The target is a hemerythrin-like domain-containing protein from Candidatus Lambdaproteobacteria bacterium RIFOXYD2_FULL_50_16. Its site combines the N-terminal segment with a helical stretch near the C-terminus. The binder is a nanobody, numbered sequentially along its chain. All structures are computed, and every verdict on binding comes from a prediction rather than a measurement.

Target sequence: MDIGWDESLATGIKSIDDEHQRLFGYIADLETALSKGKSKEVLTPIFDGLLEYTLFHFGHEEQLFSQYQYANSSQHLALHDLFITNMKALRSKFDSKGNFGVASDLLNFLTQWLIDHILGEDEKYLPLFEEKGVK

Starting nanobody: DVQLVESGGGLVQPGGSLRLSCAASESISSILLIAWYRQGPGEQRELVAVIYSKGFTFYADSVKGRFTISRDNAKNMVYLLMSNLRPEDTAVYYCNRSRRGPWGQGTQVTVSS

Co-folded model of the target and the binder:
């Protein structure tokens, strides 16, 4: 997968843009490790780092939604919950039956989610945040 | 500053096909991605499909298996081939390279019997 981040994806909110760029970084690290046939011991810290950082990022978005009273926050939070549920299920499957097929499924899920999150769902809150001057 | 102009919309029956075009004012070979969005009556604009400069594609779940995004760098064109169209695909369709705008006028697709 040849996805990446550049300024065309920027929201204009530096803290969010930095977080999105970091998430792309984790996905790139995972893809690189998989393409080189790295072991489960190499892949596991990448998955753990990605999950931890995603929870941090979700917490930041949720704080902004609450602070600025984003009308569709409950729908967006439900998507966060769905992602966490799916991520934990795939992570558990990788722990117990870890092979490159399971790891590839996880990478595909993360890539699809990230595109939809950044270009799809995040697009919906940006008008409010621009109106409120969120930086 | 690349301008993108949408065309190819029209009236089509359910199950029909259309090909939308996104014409760029300059070379698209160095543009990271171009995306199609759509906005139905009374709805927010929603992502439909994305194509990256190196060929990676993304499709919204509602259009997977029915829509195909492609690019022709030599003609500075991006296309959205829409097949098996449904009434819920009725919308104004936009192509864009930057979420922050500017947005074009779009092209109307109406799926009705």
């Amino acid at each position: 997968m040849d996805i990446g981040w550049d300024e065309s994806l920027a929201t204009g909110i530096k803290s969010i843009d930095d977080e999105h760029q970091r998430l792309f970084g984790y996905i790139a690290d995972l893809e690189t490790a998989l393409s080189k046939g790295k072991s489960k011991e190499v892949l596991t810290p990448i998955f753990d780092g990605l999950l931890e950082y995603t929870l941090f990022h979700f917490g930041h978005e949720e704080q902004l939604f609450s602070q600025y009273q984003y009308a569709n926050s409950s729908q967006h939070l439900a998507l966060h919950d769905l992602f966490i549920t799916n991520m934990k299920a795939l992570r558990s499957k990788f722990d117990s039956k870890g092979n490159f097929g399971v790891a590839s499924d996880l990478l595909n899920f993360l890539t699809q989610w990230l595109i939809d999150h950044i270009l799809g769902e995040d697009e919906k809150y940006l008008p409010l945040f621009e109106e409120k001057g969120v930086k | 500053d690349v301008q993108l102009v949408e065309s190819g919309g029209g009236l089509v029956q359910p199950g029909g096909s259309l090909r939308l075009s996104c014409a760029a004012s300059e070379s698209i070979s160095s543009i990271l991605l171009i995306a199609w969005y759509r906005q139905g009556p009374g709805e927010q604009r929603e992502l439909v499909a994305v194509i990256y400069s190196k060929g990676f594609t993304f499709y919204a779940d509602s259009v997977k298996g029915r829509f195909t995004i492609s690019r022709d760098n030599a003609k500075n064109m991006v296309y959205l081939l829409m097949s098996n169209l449904r009434p819920e695909d009725t919308a104004v369709y936009y192509c864009n390279r930057s979420r922050r705008g500017p947005w074009g006028q779009g092209t109307q697709v109406t799926v009705s019997s």

At the start, Leu32 and Leu33 in CDR1 rest on the target's Asp6 and Leu9. In CDR2, Tyr52, Phe56 and Phe58 cover a patch around the target's Ile3 and Ile115, while Arg99 in CDR3 reaches the target's Leu9, Thr11 and Ile118. Each trial makes swaps in the best nanobody so far, called the reference, which begins as the starting design.

Trial 1 combines Leu32Tyr with Phe56Tyr, and predicted binding is greatly reduced. Leu32 had touched the target's Asp6, and Phe56 its Met1, Ile3 and Thr111. The variant has no reliable pose, so crowding by the larger ring at 32 is only a possibility.

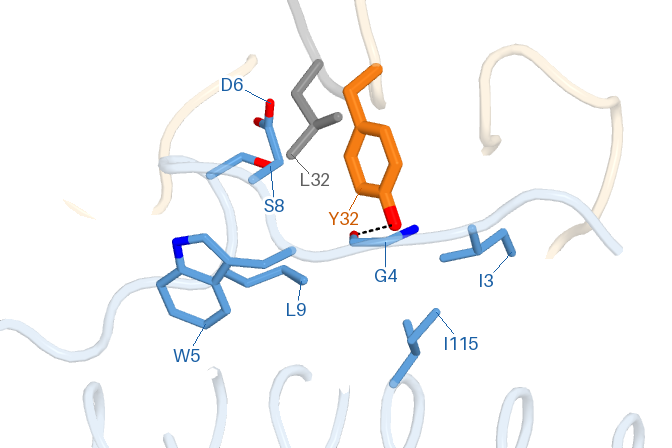
Leu32Tyr beside the target's Trp5, Asp6 and Leu9, with the old side chain gray, the new one orange and target residues blue. These views use one predicted model apiece and draw its polar contacts as dashes; some don't hold up in repeat predictions, and the text doesn't count them.

Trial 2 makes Phe56Ser and Phe58Asn, which sharply reduce predicted binding. Small polar groups replace rings that covered the target's Ile3 and Ile115. The complex becomes uncertain, plausibly because too little nonpolar surface remains.

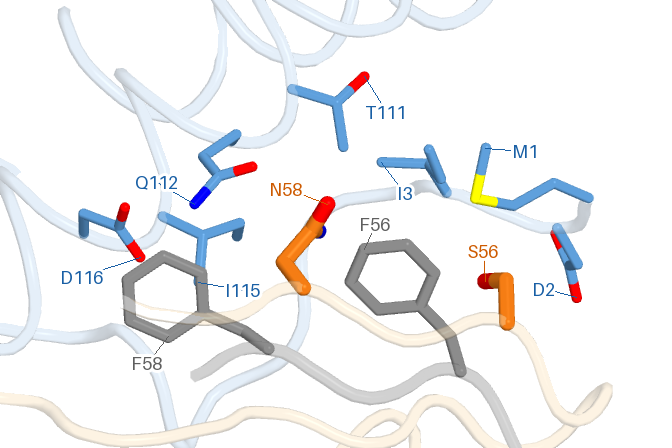
Phe56Ser and Phe58Asn near the target's Ile3, Thr111 and Ile115.

In trial 3, Phe58Leu and Arg99Asn leave predicted binding much reduced, with no dependable placement. The swaps remove a ring from the target's Gln112, Ile115 and Asp116, and shorten the chain that hydrogen-bonded to the backbone of its Ile118. Either could matter.

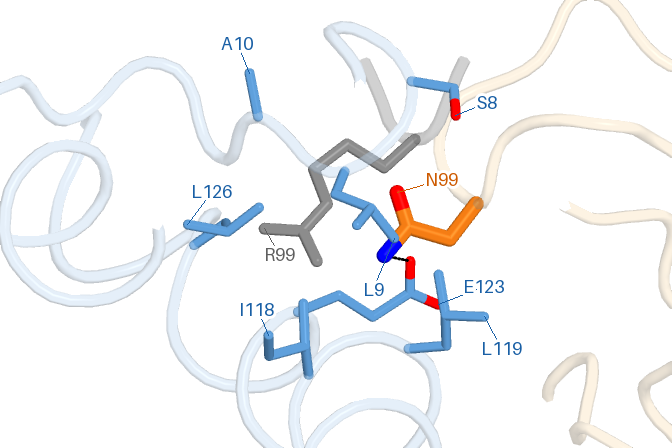
Arg99Asn near the target's Leu9, Ile118 and Leu119.

Trial 4 pairs Phe56Tyr with Ser98Gly. Predicted binding is improved, and this becomes the reference. Tyr56 keeps the old ring's contacts, adds the target's Ile115 and hydrogen-bonds to its Gln112. Gly98 only grazes the target, but neighbouring Arg99 gains a backbone-to-backbone hydrogen bond with the target's Ser8. Either swap may be helping. Since tyrosine is acceptable at 56 here, Leu32Tyr is the likelier problem in trial 1.

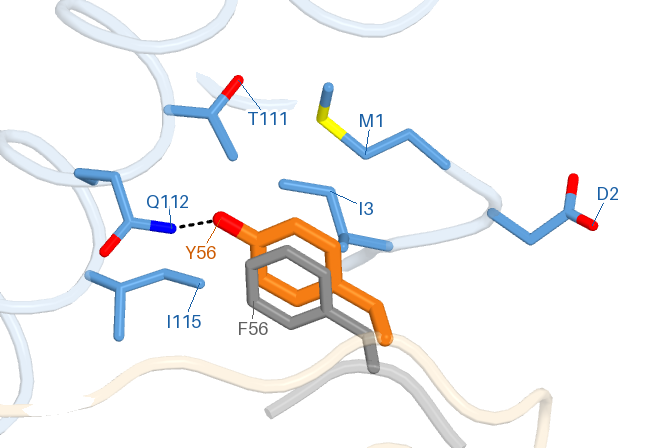
Phe56Tyr among the target's Ile3, Gln112 and Ile115.

With Gly98Arg and Arg100His in trial 5, predicted binding is heavily reduced. Arg100 had formed a salt bridge with the target's Glu7, which a shorter, mostly neutral histidine is unlikely to keep. Position 98 also grows considerably, and without a trustworthy pose the cause stays open.

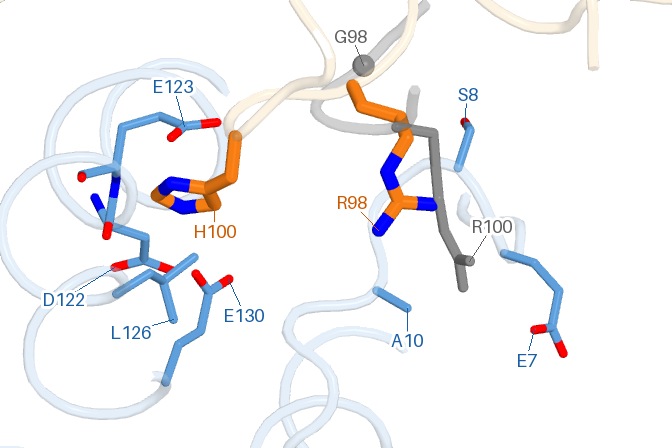
Gly98Arg and Arg100His laid onto the earlier pose, near the target's Glu7, Ser8 and Glu123.

Trial 6 makes Tyr56Phe and Phe58Tyr, improving predicted binding, and both carry forward. Position 56 gives up its bond to the target's Gln112 and its contact with Ile115. Tyr58 keeps the old packing and adds a hydrogen bond to the target's Asp116. The hydroxyl may be better placed here, though neither swap is tested alone.

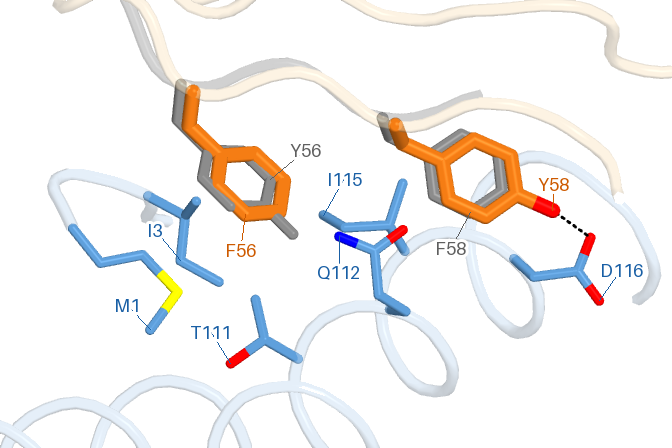
Tyr56Phe and Phe58Tyr beside the target's Gln112, Ile115 and Asp116.

Leu33Phe and Arg97Ser, in trial 7, bring a steep reduction in predicted binding. Leu33 had rested on the target's Leu119, while Arg97 only brushed its Ser8. A rigid ring may fit poorly at 33, but no convincing complex emerges to check this.

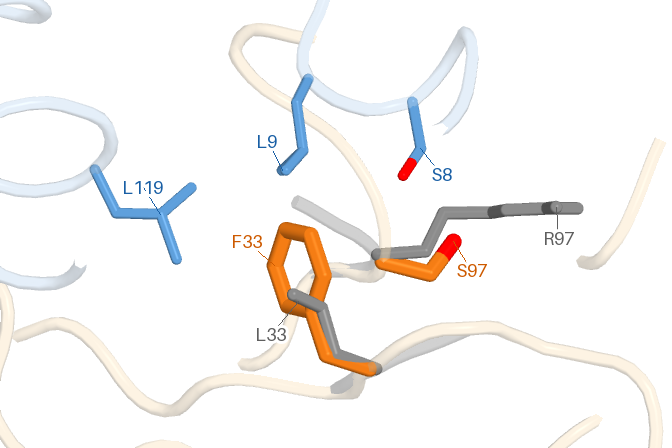
Leu33Phe and Arg97Ser laid onto the earlier pose, near the target's Ser8, Leu9 and Leu119.

Trial 8 tests Tyr58Lys and Arg100Ser. Predicted binding is greatly reduced, and the pose is unresolved. Lysine could in principle pair with the target's Asp116, but it lacks the flat face that covered its Ile115. Serine also offers much less reach than Arg100, which lay against the target's Glu7 and Ser8.

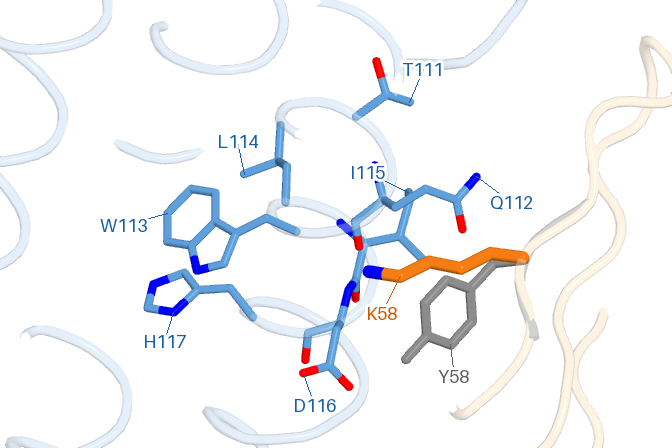
Tyr58Lys laid onto the earlier pose, beside the target's Gln112, Ile115 and Asp116.

Trial 9 introduces Val50Ile and Tyr52Leu, and predicted binding is again far lower. Val50 had packed against the target's Ile115 and Leu119. Tyr52 had covered its Ile3 and Ile115 and hydrogen-bonded to its Gly4 backbone, a bond leucine's side chain cannot make. The nanobody has no clear placement, which suggests that hydrophobicity alone is insufficient here.

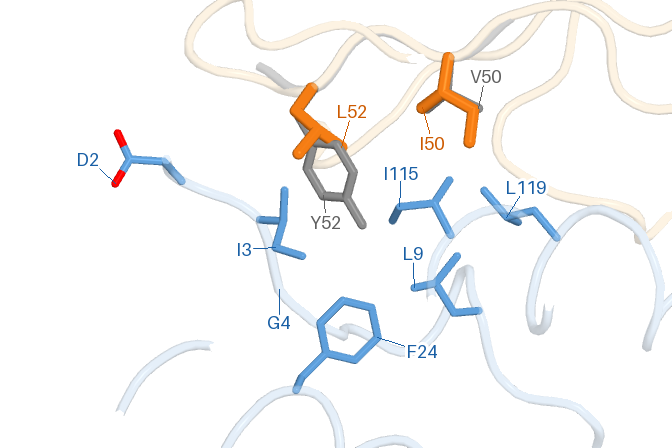
Val50Ile and Tyr52Leu laid onto the earlier pose, near the target's Ile3, Gly4, Ile115 and Leu119.

In trial 10, Thr57Ile and Tyr58Phe improve predicted binding and set a new reference. Ile57, like the threonine, hardly meets the target's Gln112. Phe58 stays on the target's Ile115 and Asp116 without the hydrogen bond, and Arg99 loses a salt bridge to the target's Glu123. The contacts do not explain the gain, but the hydroxyl at 58 appears dispensable.

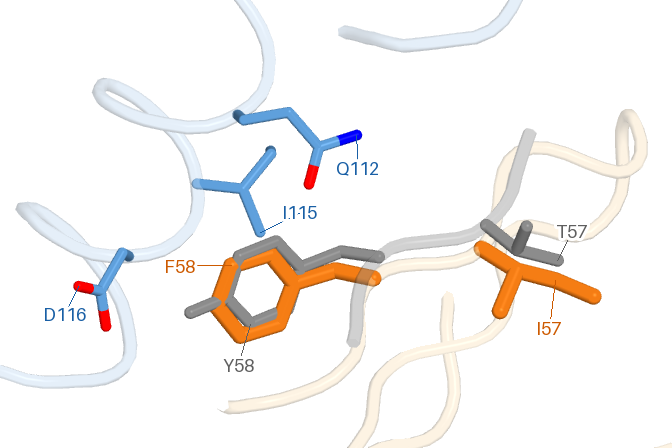
Thr57Ile and Tyr58Phe near the target's Gln112, Ile115 and Asp116.

Trial 11 brings Tyr52Phe and Arg99Ala, with a large reduction in predicted binding. Phe52 still covers the target's Ile3 and Ile115 but loses the bond to its Gly4. Ala99 touches the target's Leu119 and Glu123, giving up arginine's packing on Leu9 and Leu126 and its bonds to the Leu9 and Ile118 backbones. Two anchors seem to weaken together.

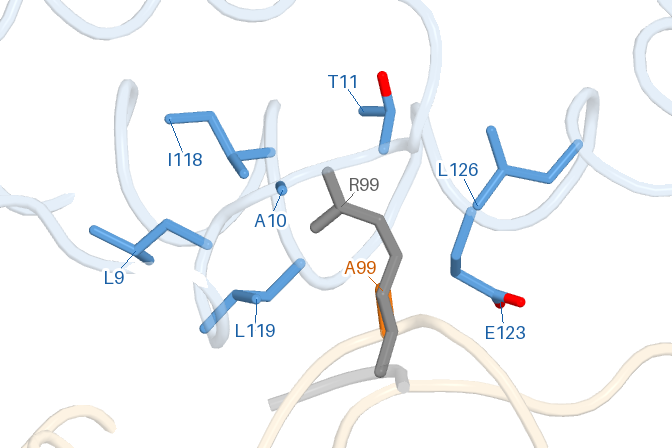
Arg99Ala among the target's Leu9, Ile118, Leu119 and Leu126.

After Leu32Pro and Phe56Gly in trial 12, predicted binding is severely reduced. Leu32 had spanned the target's Trp5, Asp6 and Leu9, whereas proline keeps only Asp6. Gly56 loses the target's Thr111 and Ile115 and merely skims Asp2 and Ile3. Lost packing at both positions is a likely cause.

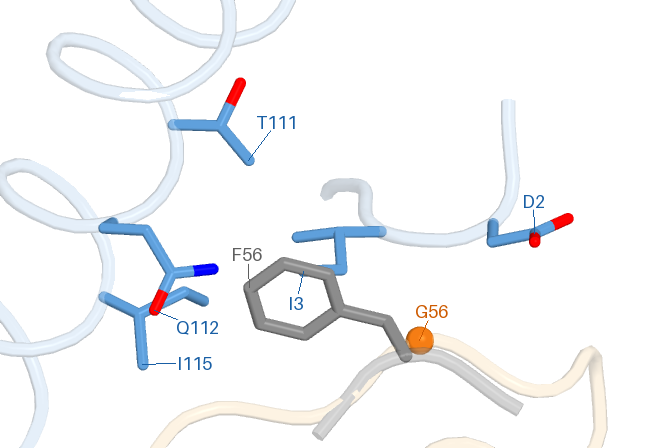
Phe56Gly near the target's Asp2, Ile3, Thr111 and Ile115.

Trial 13, Tyr52Gln with Arg100Gly, strongly reduces predicted binding and yields no credible pose. Glutamine can hydrogen-bond but has no ring to lay over the target's Ile3 and Ile115. Glycine removes the side chain that packed on the target's Ser8 and formed a salt bridge with its Glu7.

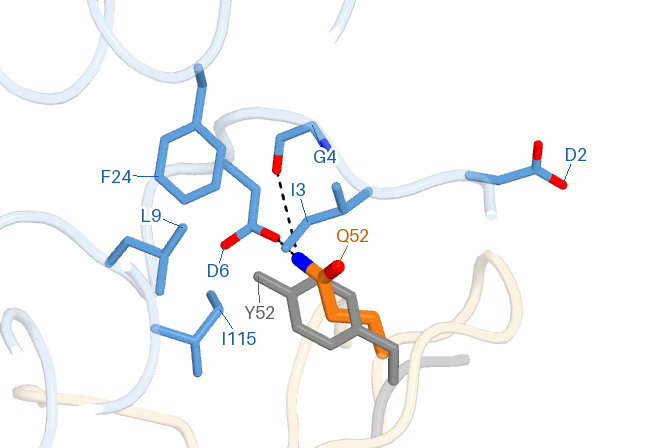
Tyr52Gln beside the target's Ile3, Gly4 and Ile115.

Trial 14 combines Lys54Arg with Phe56Leu, and predicted binding is much reduced. Arg54 touches the target's Asp2, as lysine did. Leu56 keeps only the target's Ile3, losing Asp2, Thr111 and Ile115, which suggests that leucine is too small to bridge the N-terminal segment and the helix.

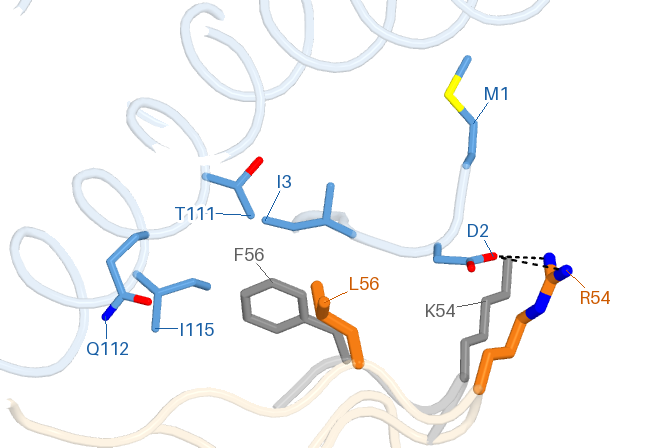
Lys54Arg and Phe56Leu near the target's Asp2, Ile3 and Ile115.

Phe56Trp and Arg99Thr make up trial 15. Predicted binding is reduced, though less drastically. Trp56 keeps the old contacts and adds the target's Gln112. Thr99 packs on the target's Leu9, Ile118 and Leu119 and bonds to the backbone at Ser8 and Ala10, but loses Leu126 and arginine's bonds to Leu9 and Ile118. The shorter reach at 99 or the bulkier ring at 56 could be responsible.

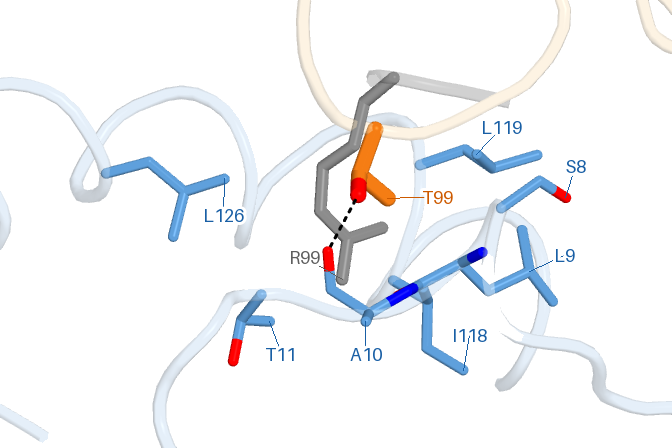
Arg99Thr among the target's Leu9, Ala10, Ile118 and Leu126.

Trial 16 makes Gly98Lys and Arg99Met. Predicted binding is improved, and the pair joins the reference. Lys98 packs against the target's Ser8, which glycine only grazed. Met99 gives up arginine's bonds to the target's Leu9 and Ile118, but forms a backbone bond with Ser8 and nestles among Leu9, Thr11, Ile118, Leu119, Glu123 and Leu126. A long, flexible, uncharged chain seems to suit this largely nonpolar pocket, although the two swaps share the credit.

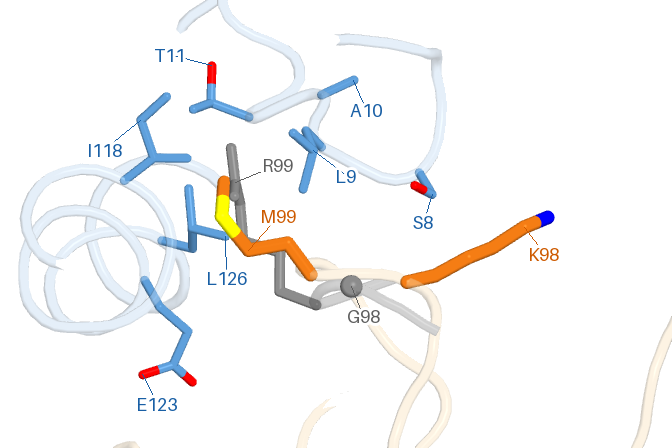
Gly98Lys and Arg99Met beside the target's Ser8, Leu9, Ile118 and Leu126.

In trial 17, Leu32Ser and Phe56Leu greatly reduce predicted binding, leaving the arrangement uncertain. Leu32 had covered the target's Gly4, Trp5, Asp6 and Leu9, and Phe56 had stretched from its Asp2 to its Ile115. Both replacements are smaller and probably leave gaps.

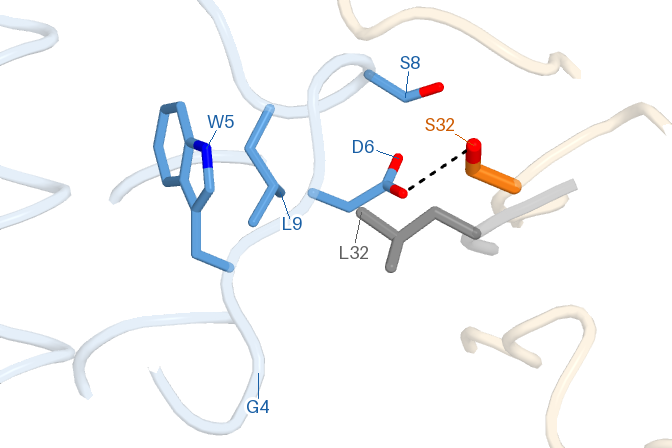
Leu32Ser near the target's Gly4, Trp5, Asp6 and Leu9.

The best design is the one from trial 16, with a confidently modelled interface and predicted binding far better than at the start. Its net swaps are Thr57Ile, Ser98Lys and Arg99Met.

Final nanobody: DVQLVESGGGLVQPGGSLRLSCAASESISSILLIAWYRQGPGEQRELVAVIYSKGFIFYADSVKGRFTISRDNAKNMVYLLMSNLRPEDTAVYYCNRKMRGPWGQGTQVTVSS

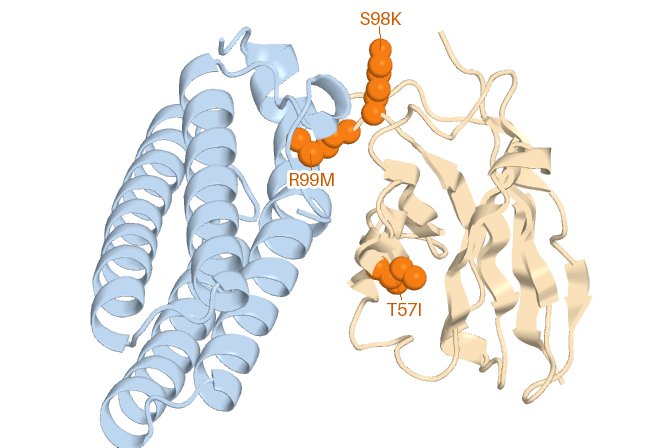
The final complex, with the target pale blue, the nanobody pale orange and the side chains that differ from the start as orange spheres.

For this target, the predictions favor aromatic rings over its Ile3 and Ile115: tyrosine at binder position 52, where it also bonds to the target's Gly4 backbone, and phenylalanine or tyrosine at 56 and 58. They favor keeping Leu32, Leu33 and Val50 against the target's N-terminal segment and Leu119. In CDR3, they favor a long side chain at 99 to fill the pocket between the target's Leu9, Ile118 and Leu126, with methionine alongside Lys98 faring best. Arg100 stays too, finally forming a salt bridge with the target's Glu130. Framework residues complete the modelled interface, with Tyr37 and Leu47 at the target's Leu119, Arg45 at its Glu123 and Gln44 at its Asn72.

The predictions argue against replacing the CDR2 rings with small or aliphatic side chains, shortening position 99 to alanine, asparagine or threonine, and changing Leu32 or Arg100. Because every trial pairs two swaps, these preferences are inferred from the overall pattern rather than established one residue at a time.